User: The target is a TIR domain-containing protein from Xanthomonas.

Target sequence: MTKKRAFISFDYHHDEGAKTMLAGQAKLPDSPFDFKDNSVDEHLTGDWQEKVKRRMDNVDVVIVLCGQHTHTAMGVAAELRIAKEKNKPYFLLAAYSDKTCTKPTSASETDKLYNWTWDNLKILIGGGR

Starting antibody Fv, numbered sequentially along each chain: VH: DVQLVESGGGLVQPGGSRKLSCAASGFTFSDYYMHWVRQAPEKGLEWVAYIDPGSNMKYYADTVKGRFTISRDNPKNTLFLQMTSLRSEDTAMYYCARSEMGTKGSSLAMDVWGAGTTVTVSS VL: DIQLTQSPASLAVSLGQRVTISCRASESVSFSYSKLLQWYQQKPGQPPKLLIYAASKLQSGVPARFSGSGSGTDFSLNIHPVEEDDIAMYFCQQSFIPLFTFGGGTKLEIK

Backbone model:
């Protein structure tokens, strides 16, 4: 299985732990994806959306980690919008199994929020929906 | 008040099976990642497995993969480790421990441990 | 799997002295702003006790004479001044890559 290059979009105010755990999972030998890039530290500069666009050119898929407050994370909403504009494959992944997770405001009604399981990750990275 | 109590250890023959339990009290069990960690006599610590709050993610050390199964019963505040095909090198004190994503600076630190239960695999 | 190498394997010091225990990871356990390295103390006959999390953050109830530092692949636990209650095994542990791992341990004794 060829590993896919992934961009992780996440709410850096609340969900850094979930992003870190997903990035650690990417390093497992049987992982279907490589952690390539993520949202985060450039949201504080004036040209951050252009940097995100360039980073997305270098990935095969966008993983949107959805936590309890993702509906208020304007950076995540913008990153998903950029992914849609670039026709990048993406999926929404629930960061917590024991908490209500929310979608970014740029998600459509047809965007499913998937449970974070190893089986789901393999299917989703491979293009299954 | 926060407490973890392991049980189910004892003497077992090679190739045998054993199921360990860990009873949790004094906290909301369903909010926590749970771990099993073992320590062979006069040896260091070896992480064995963990399970997320919803049982969506389970991970095992290579030394036990395929032989051990971690599970939890959240309504009963209980963590389990089902062990099969036991070997002499599985002889150890088995601890359960809890951790929480994001609380300890995203570290998943194991902040509460039980006192352990001993499994001895001997012919 | 990340290997954690602790040094020294054992040491003996006088009361009041400073102890530094090293932990080296085979790959970085620092990611973004997170340092996914813990320190545990284990006294004879007891379960491990969390001392330091996120490389440098002191767990509640742990004396201030314990401190942690480091990033990337190199981390240290410092004890100053050493007291008799500190006779124990000390373990580092990483929580970045699943299949979490512990260091081999460091035994601290008082001369």
């Amino acid at each position: 299985m060829t590993k896919k290059r992934a961009f992780i979009s996440f709410d850096y105010h609340h969900d850094e732990g979930a992003k870190t755990m997903l990035a650690g999972q990417a390093k497992l030998p049987d992982s279907p994806f490589d952690f390539k890039d993520n949202s985060v530290d450039e949201h504080l500069t004036g040209d951050w959306q252009e940097k995100v666009k360039r980073r997305m050119d270098n990935v095969d898929v966008v993983i949107v980690l959805c936590g309890q407050h993702t509906h208020t994370a304007m950076g995540v909403a913008a990153e998903l919008r950029i992914a849609k504009e670039k026709n990048k494959p993406y999926f929404l992944l629930a960061a917590y199994s024991d908490k209500t997770c929310t979608k970014p405001t740029s998600a459509s009604e047809t965007d499913k929020l998937y449970n974070w399981t190893w089986d789901n990750l393999k299917i989703l990275i491979g293009g299954g929906r | 008040d926060v407490q973890l109590v392991e049980s189910g250890g004892g003497l077992v023959q090679p190739g045998g099976s054993r199921k360990l339990s860990c009873a949790a009290s004094g906290f909301t069990f369903s909010d926590y990642y749970m771990h099993w960690v073992r320590q062979a006599p006069e040896k260091g610590l070896e992480w064995v497995a963990y399970i997320d709050p919803g049982s969506n993610m389970k991970y095992y050390a290579d030394t036990v993969k395929g032989r051990f199964t971690i599970s939890r019963d959240n309504p009963k505040n209980t963590l389990f480790l089902q062990m099969t095909s036991l070997r002499s090198e599985d002889t150890a004190m088995y601890y359960c421990a809890r951790s929480e994503m994001g609380t300890k600076g995203s570290s998943l630190a194991m902040d509460v441990w039980g006192a352990g239960t001993t499994v001895t695999v001997s012919s | 799997d990340i290997q954690l190498t602790q040094s020294p394997a054992s040491l003996a010091v006088s009361l009041g002295q400073r102890v530094t225990i090293s932990c080296r990871a085979s790959e970085s356990v620092s990611f973004s702003y997170s340092k996914l390295l813990q320190w545990y103390q284990q006294k004879p006959g007891q379960p491990p006790k969390l001392l330091i999390y996120a490389a440098s953050k002191l767990q509640s109830g742990v004396p201030a004479r314990f401190s942690g530092s480091g990033s990337g692949t190199d981390f240290s636990l410092n004890i100053h001044p050493v007291e008799e209650d500190d006779i124990a095994m000390y373990f580092c542990q990483q929580s970045f890559i699943p299949l979490f791992t512990f260091g081999g341990g460091t035994k601290l004794e008082i001369k």

Reply: All structures and binding effects here are predicted by computation, not measured.

User: The first variant combines heavy-chain S55G and E100D with light-chain P98M. Only the proline has steady contacts, with target G24, Q25 and L28. What are these edits likely to do to binding?

Reply: Likely diminish it greatly, so the starting design remains the incumbent, the best so far. No reliable complex emerges. Proline may shape CDR-L3 to fit the target helix, but the edits' effects cannot be separated.

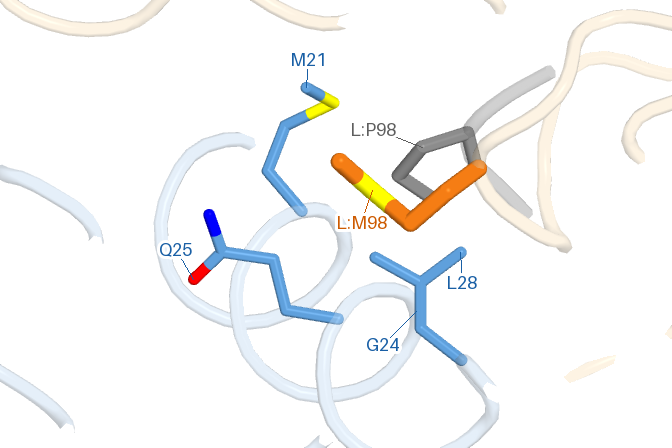
Light-chain P98M near target M21, G24, Q25 and L28, with the old side chain gray, the new one orange and target residues blue. Throughout, dashed lines are the polar contacts of just the one model drawn; some don't hold up in repeat predictions, and the text doesn't count them.

User: Light-chain S34 grazes target T20, F96 rests against T20, A23, G24 and K27, and I97 meets K27. Is the S34G, F96Y and I97V variant worth pursuing?

Reply: No, it is predicted to bind far worse, and its placement is uncertain. A snug patch may not tolerate an added hydroxyl or a shorter side chain, or glycine may loosen CDR-L1.

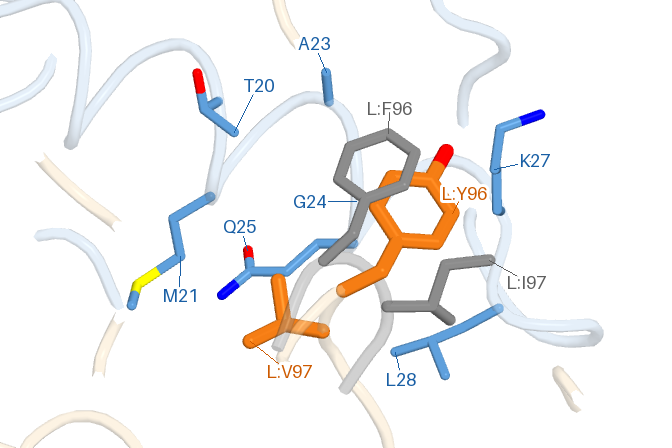
Light-chain F96Y and I97V, overlaid on the earlier pose, with target T20, A23, G24 and K27.

User: Heavy-chain G54 hydrogen-bonds through its backbone to target S97. G54L would impair recognition. True?

Reply: True, predicted recognition suffers. Leucine lies against target S97 and D98, but the backbone bond disappears. Heavy-chain M101 also loses target G17, and light-chain S32 its bond to target K19, suggesting that the antibody shifts.

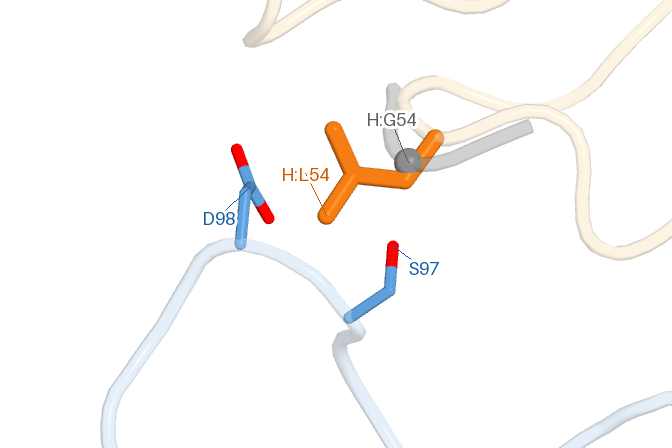
Heavy-chain G54L beside target S97 and D98.

User: Light-chain F31 covers target K19, T20, A23 and F35, while light-chain P98 meets G24, Q25 and L28. What is F31A with P98H likely to do?

Reply: Likely weaken binding severely. There is no dependable structure to inspect, but alanine removes a broad aromatic surface and histidine puts a bulkier, polar ring by the helix. Either could be responsible.

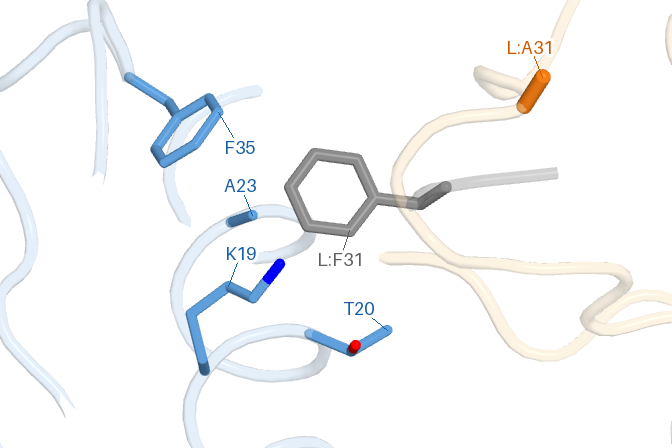
Light-chain F31A, overlaid on the earlier pose, with target K19, T20, A23 and F35.

User: Heavy-chain M101 touches target G17, A18, M21 and Y96, heavy-chain S107 has no steady partner, and light-chain S32 hydrogen-bonds to target K19. Is a variant with M101F, S107V and S32E worth pursuing?

Reply: Yes, it is predicted to bind better and becomes the incumbent. Heavy-chain F101 keeps the same partners, and V107 still has none. Light-chain E32 forms a salt bridge with target K19, despite the nearby negative E16. That charge pair and a more rigid ring in the hydrophobic patch may both help, though neither is tested alone.

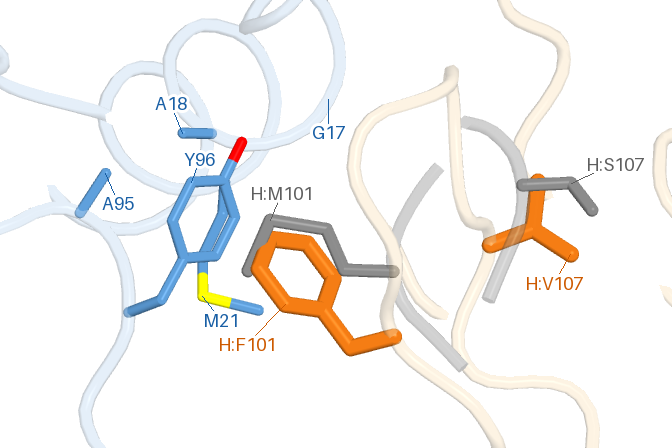
Heavy-chain M101F and S107V with target G17, A18, M21, A95 and Y96.

User: Light-chain E32 now pairs with target K19, close to E16. E32I would impair recognition. True?

Reply: True, the predicted loss is large, with no trustworthy placement. Isoleucine removes the like-charge pairing but offers target K19 neither a salt bridge nor a hydrogen bond, so this lysine probably needs a polar partner.

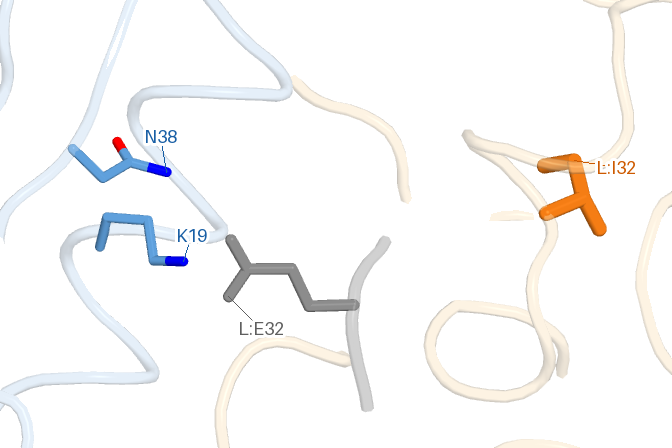
Light-chain E32I, overlaid on the earlier pose, with target K19 and N38.

User: Heavy-chain S30 brushes target D98, and light-chain F96 lies against target A23, G24 and K27. What are S30Y and F96R together likely to do?

Reply: Likely reduce binding sharply. The bound arrangement is unresolved. Arginine would replace an aromatic contact with positive charge beside target K27, a plausible penalty, although the tyrosine may contribute.

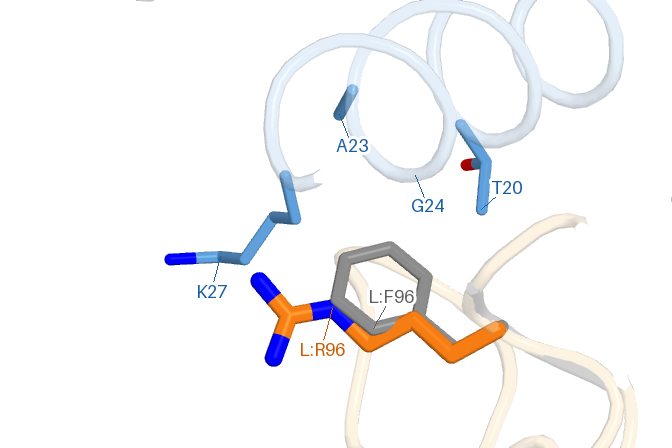
Light-chain F96R, overlaid on the earlier pose, with target T20, A23, G24 and K27.

User: Heavy-chain Y59 hydrogen-bonds to target Q25 and leans on Q25 and L28. Is Y59T worth pursuing?

Reply: Yes, predicted binding improves, making this the incumbent. Threonine hydrogen-bonds to target W118 instead, while heavy-chain M57 gives up target M21 and gains T117 and W118. The smaller side chain may let CDR-H2 settle against that target loop.

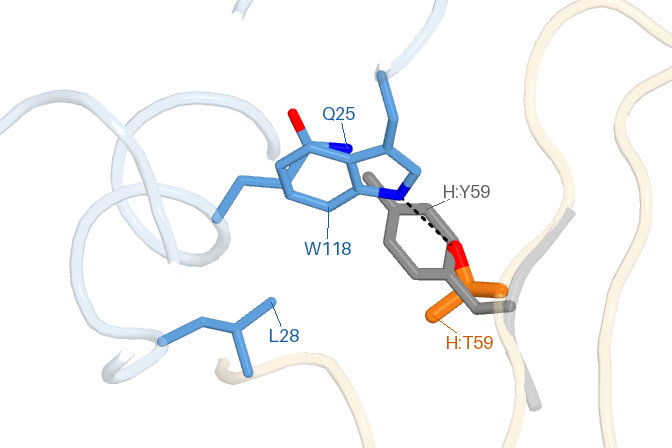
Heavy-chain Y59T with target Q25, L28 and W118.

User: Heavy-chain L108 sits against target M21. L108R would impair recognition. True?

Reply: Not true; predicted recognition stays about level, and the incumbent stands. Arginine still meets target M21, probably through its hydrocarbon stem. Light-chain P98 gains contact with that methionine as heavy-chain Y33 loses it.

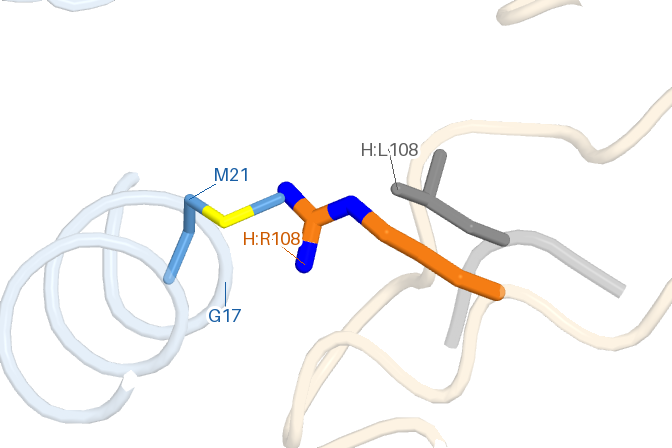
Heavy-chain L108R with target G17 and M21.

User: Heavy-chain A109 has no lasting target contact. What's A109H likely to do to binding?

Reply: Likely very little, so it is not carried forward. Histidine finds no partner either. The bond from heavy-chain T59 to target W118 disappears, suggesting that this bond is not the main benefit of Y59T.

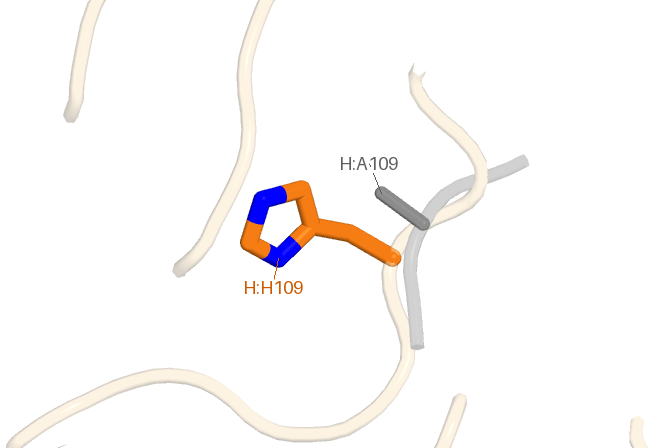
Heavy-chain A109H, with no target residue near enough to draw.

User: Light-chain F100 also lacks a steady target contact. Is F100A worth pursuing?

Reply: No, computed binding is far worse, and no convincing complex forms. Target contacts don't explain this. The ring may support CDR-L3 or the pairing of the antibody's chains.

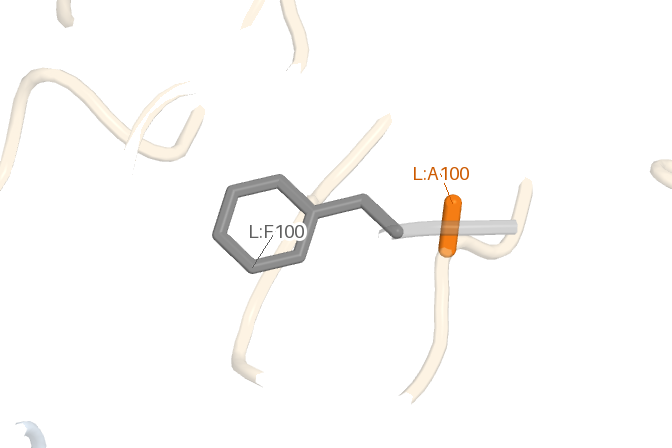
Light-chain F100A, with no target residue near enough to draw.

User: Heavy-chain Y33 touches target M21, and light-chain E32 bridges to target K19 near E16. Y33F with E32S would impair recognition. True?

Reply: True, predicted recognition falls steeply, leaving the new contacts unknown. Serine gives up the salt bridge, yet the starting design docks with that same serine. Losing the tyrosine hydroxyl may therefore matter too.

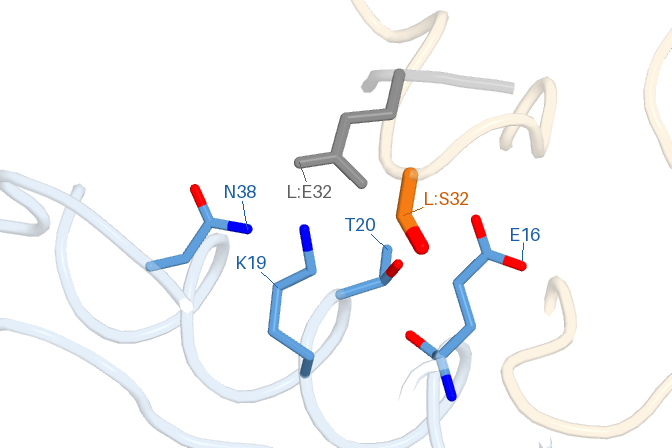
Light-chain E32S, overlaid on the earlier pose, with target E16, K19, T20 and N38.

User: Heavy-chain D31 sits near the similarly charged target D98, and heavy-chain T103 touches target H14. What are D31S and T103E likely to do?

Reply: Likely enhance binding, and this variant becomes the incumbent. Heavy-chain S31 only skims target D98. Heavy-chain E103 keeps target H14 and adds a hydrogen bond to H69, though it approaches the negative D15. Relief of repulsion at D98, the new bond, or both could explain the gain.

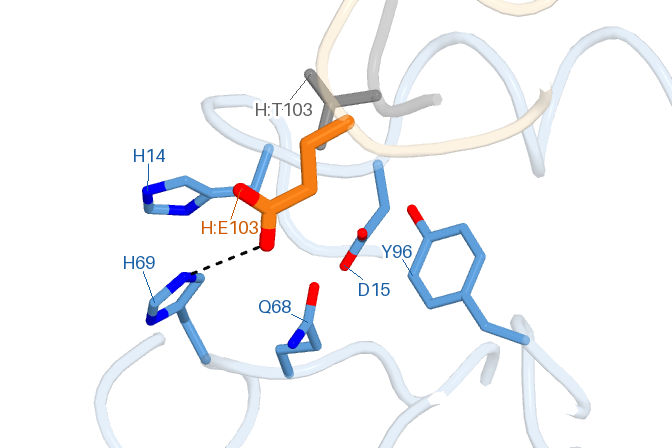
Heavy-chain T103E with target H14, D15, Q68, H69 and Y96.

User: Heavy-chain G54 has its backbone bond to target S97, heavy-chain G102 grazes target Y96, and light-chain S34 grazes target T20. Is a variant with G54M, G102D and S34T worth pursuing?

Reply: Not for binding, which is predicted to be about unchanged, so the incumbent stays. Both glancing contacts remain slight. Methionine lies against target S97 and D98 as leucine does, but preserves the backbone bond, which may matter more than side-chain size.

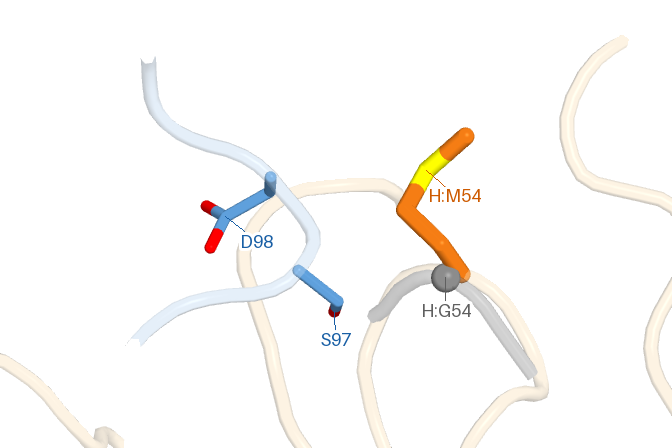
Heavy-chain G54M beside target S97 and D98.

User: Which design is best overall?

Reply: The one carrying heavy-chain D31S, Y59T, M101F, T103E and S107V with light-chain S32E. It is predicted to bind far better than the start, with a confidently modelled interface.

Its sequence: VH: DVQLVESGGGLVQPGGSRKLSCAASGFTFSSYYMHWVRQAPEKGLEWVAYIDPGSNMKTYADTVKGRFTISRDNPKNTLFLQMTSLRSEDTAMYYCARSEFGEKGSVLAMDVWGAGTTVTVSS VL: DIQLTQSPASLAVSLGQRVTISCRASESVSFEYSKLLQWYQQKPGQPPKLLIYAASKLQSGVPARFSGSGSGTDFSLNIHPVEEDDIAMYFCQQSFIPLFTFGGGTKLEIK

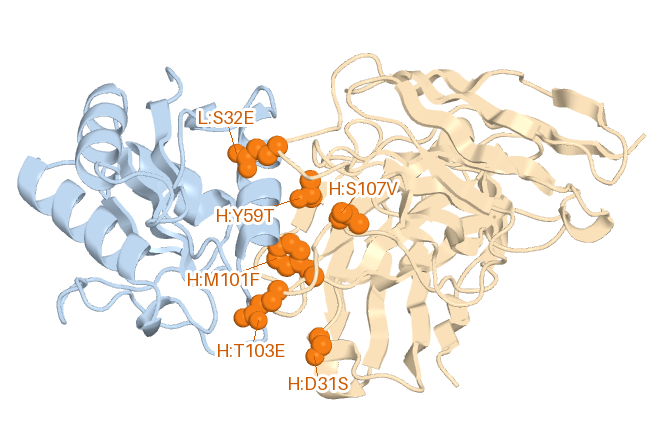
The final complex, with the target pale blue, the binder pale orange and side chains that differ from the start as orange spheres.

User: What does this target want from a binder?

Reply: The predictions favor hydrophobic cover along the target from G17 to L28. Heavy-chain Y33, F101 and L108 gather around target M21, while light-chain F31, L36, F96, I97, P98 and L99 cover the surface from K19 to L28.

Around that core, they favor a polar partner for target K19, probably glutamate, at light-chain 32, and hydrogen bonds to target S97 from heavy-chain D52 and the backbone at 54. Threonine is preferred to tyrosine at heavy-chain 59, with neighboring M57 against target W116, T117 and W118. Neutral serine at heavy-chain 31 and glutamate at 103 are favored as a pair.

They argue against isoleucine at light-chain 32, edits that break the backbone bond to target S97, and stripping the ring from light-chain F100, despite its lack of steady target contact. Light-chain F31, F96 and P98 are safest left alone: every variant altering them is predicted to bind far worse, although each also carries other edits.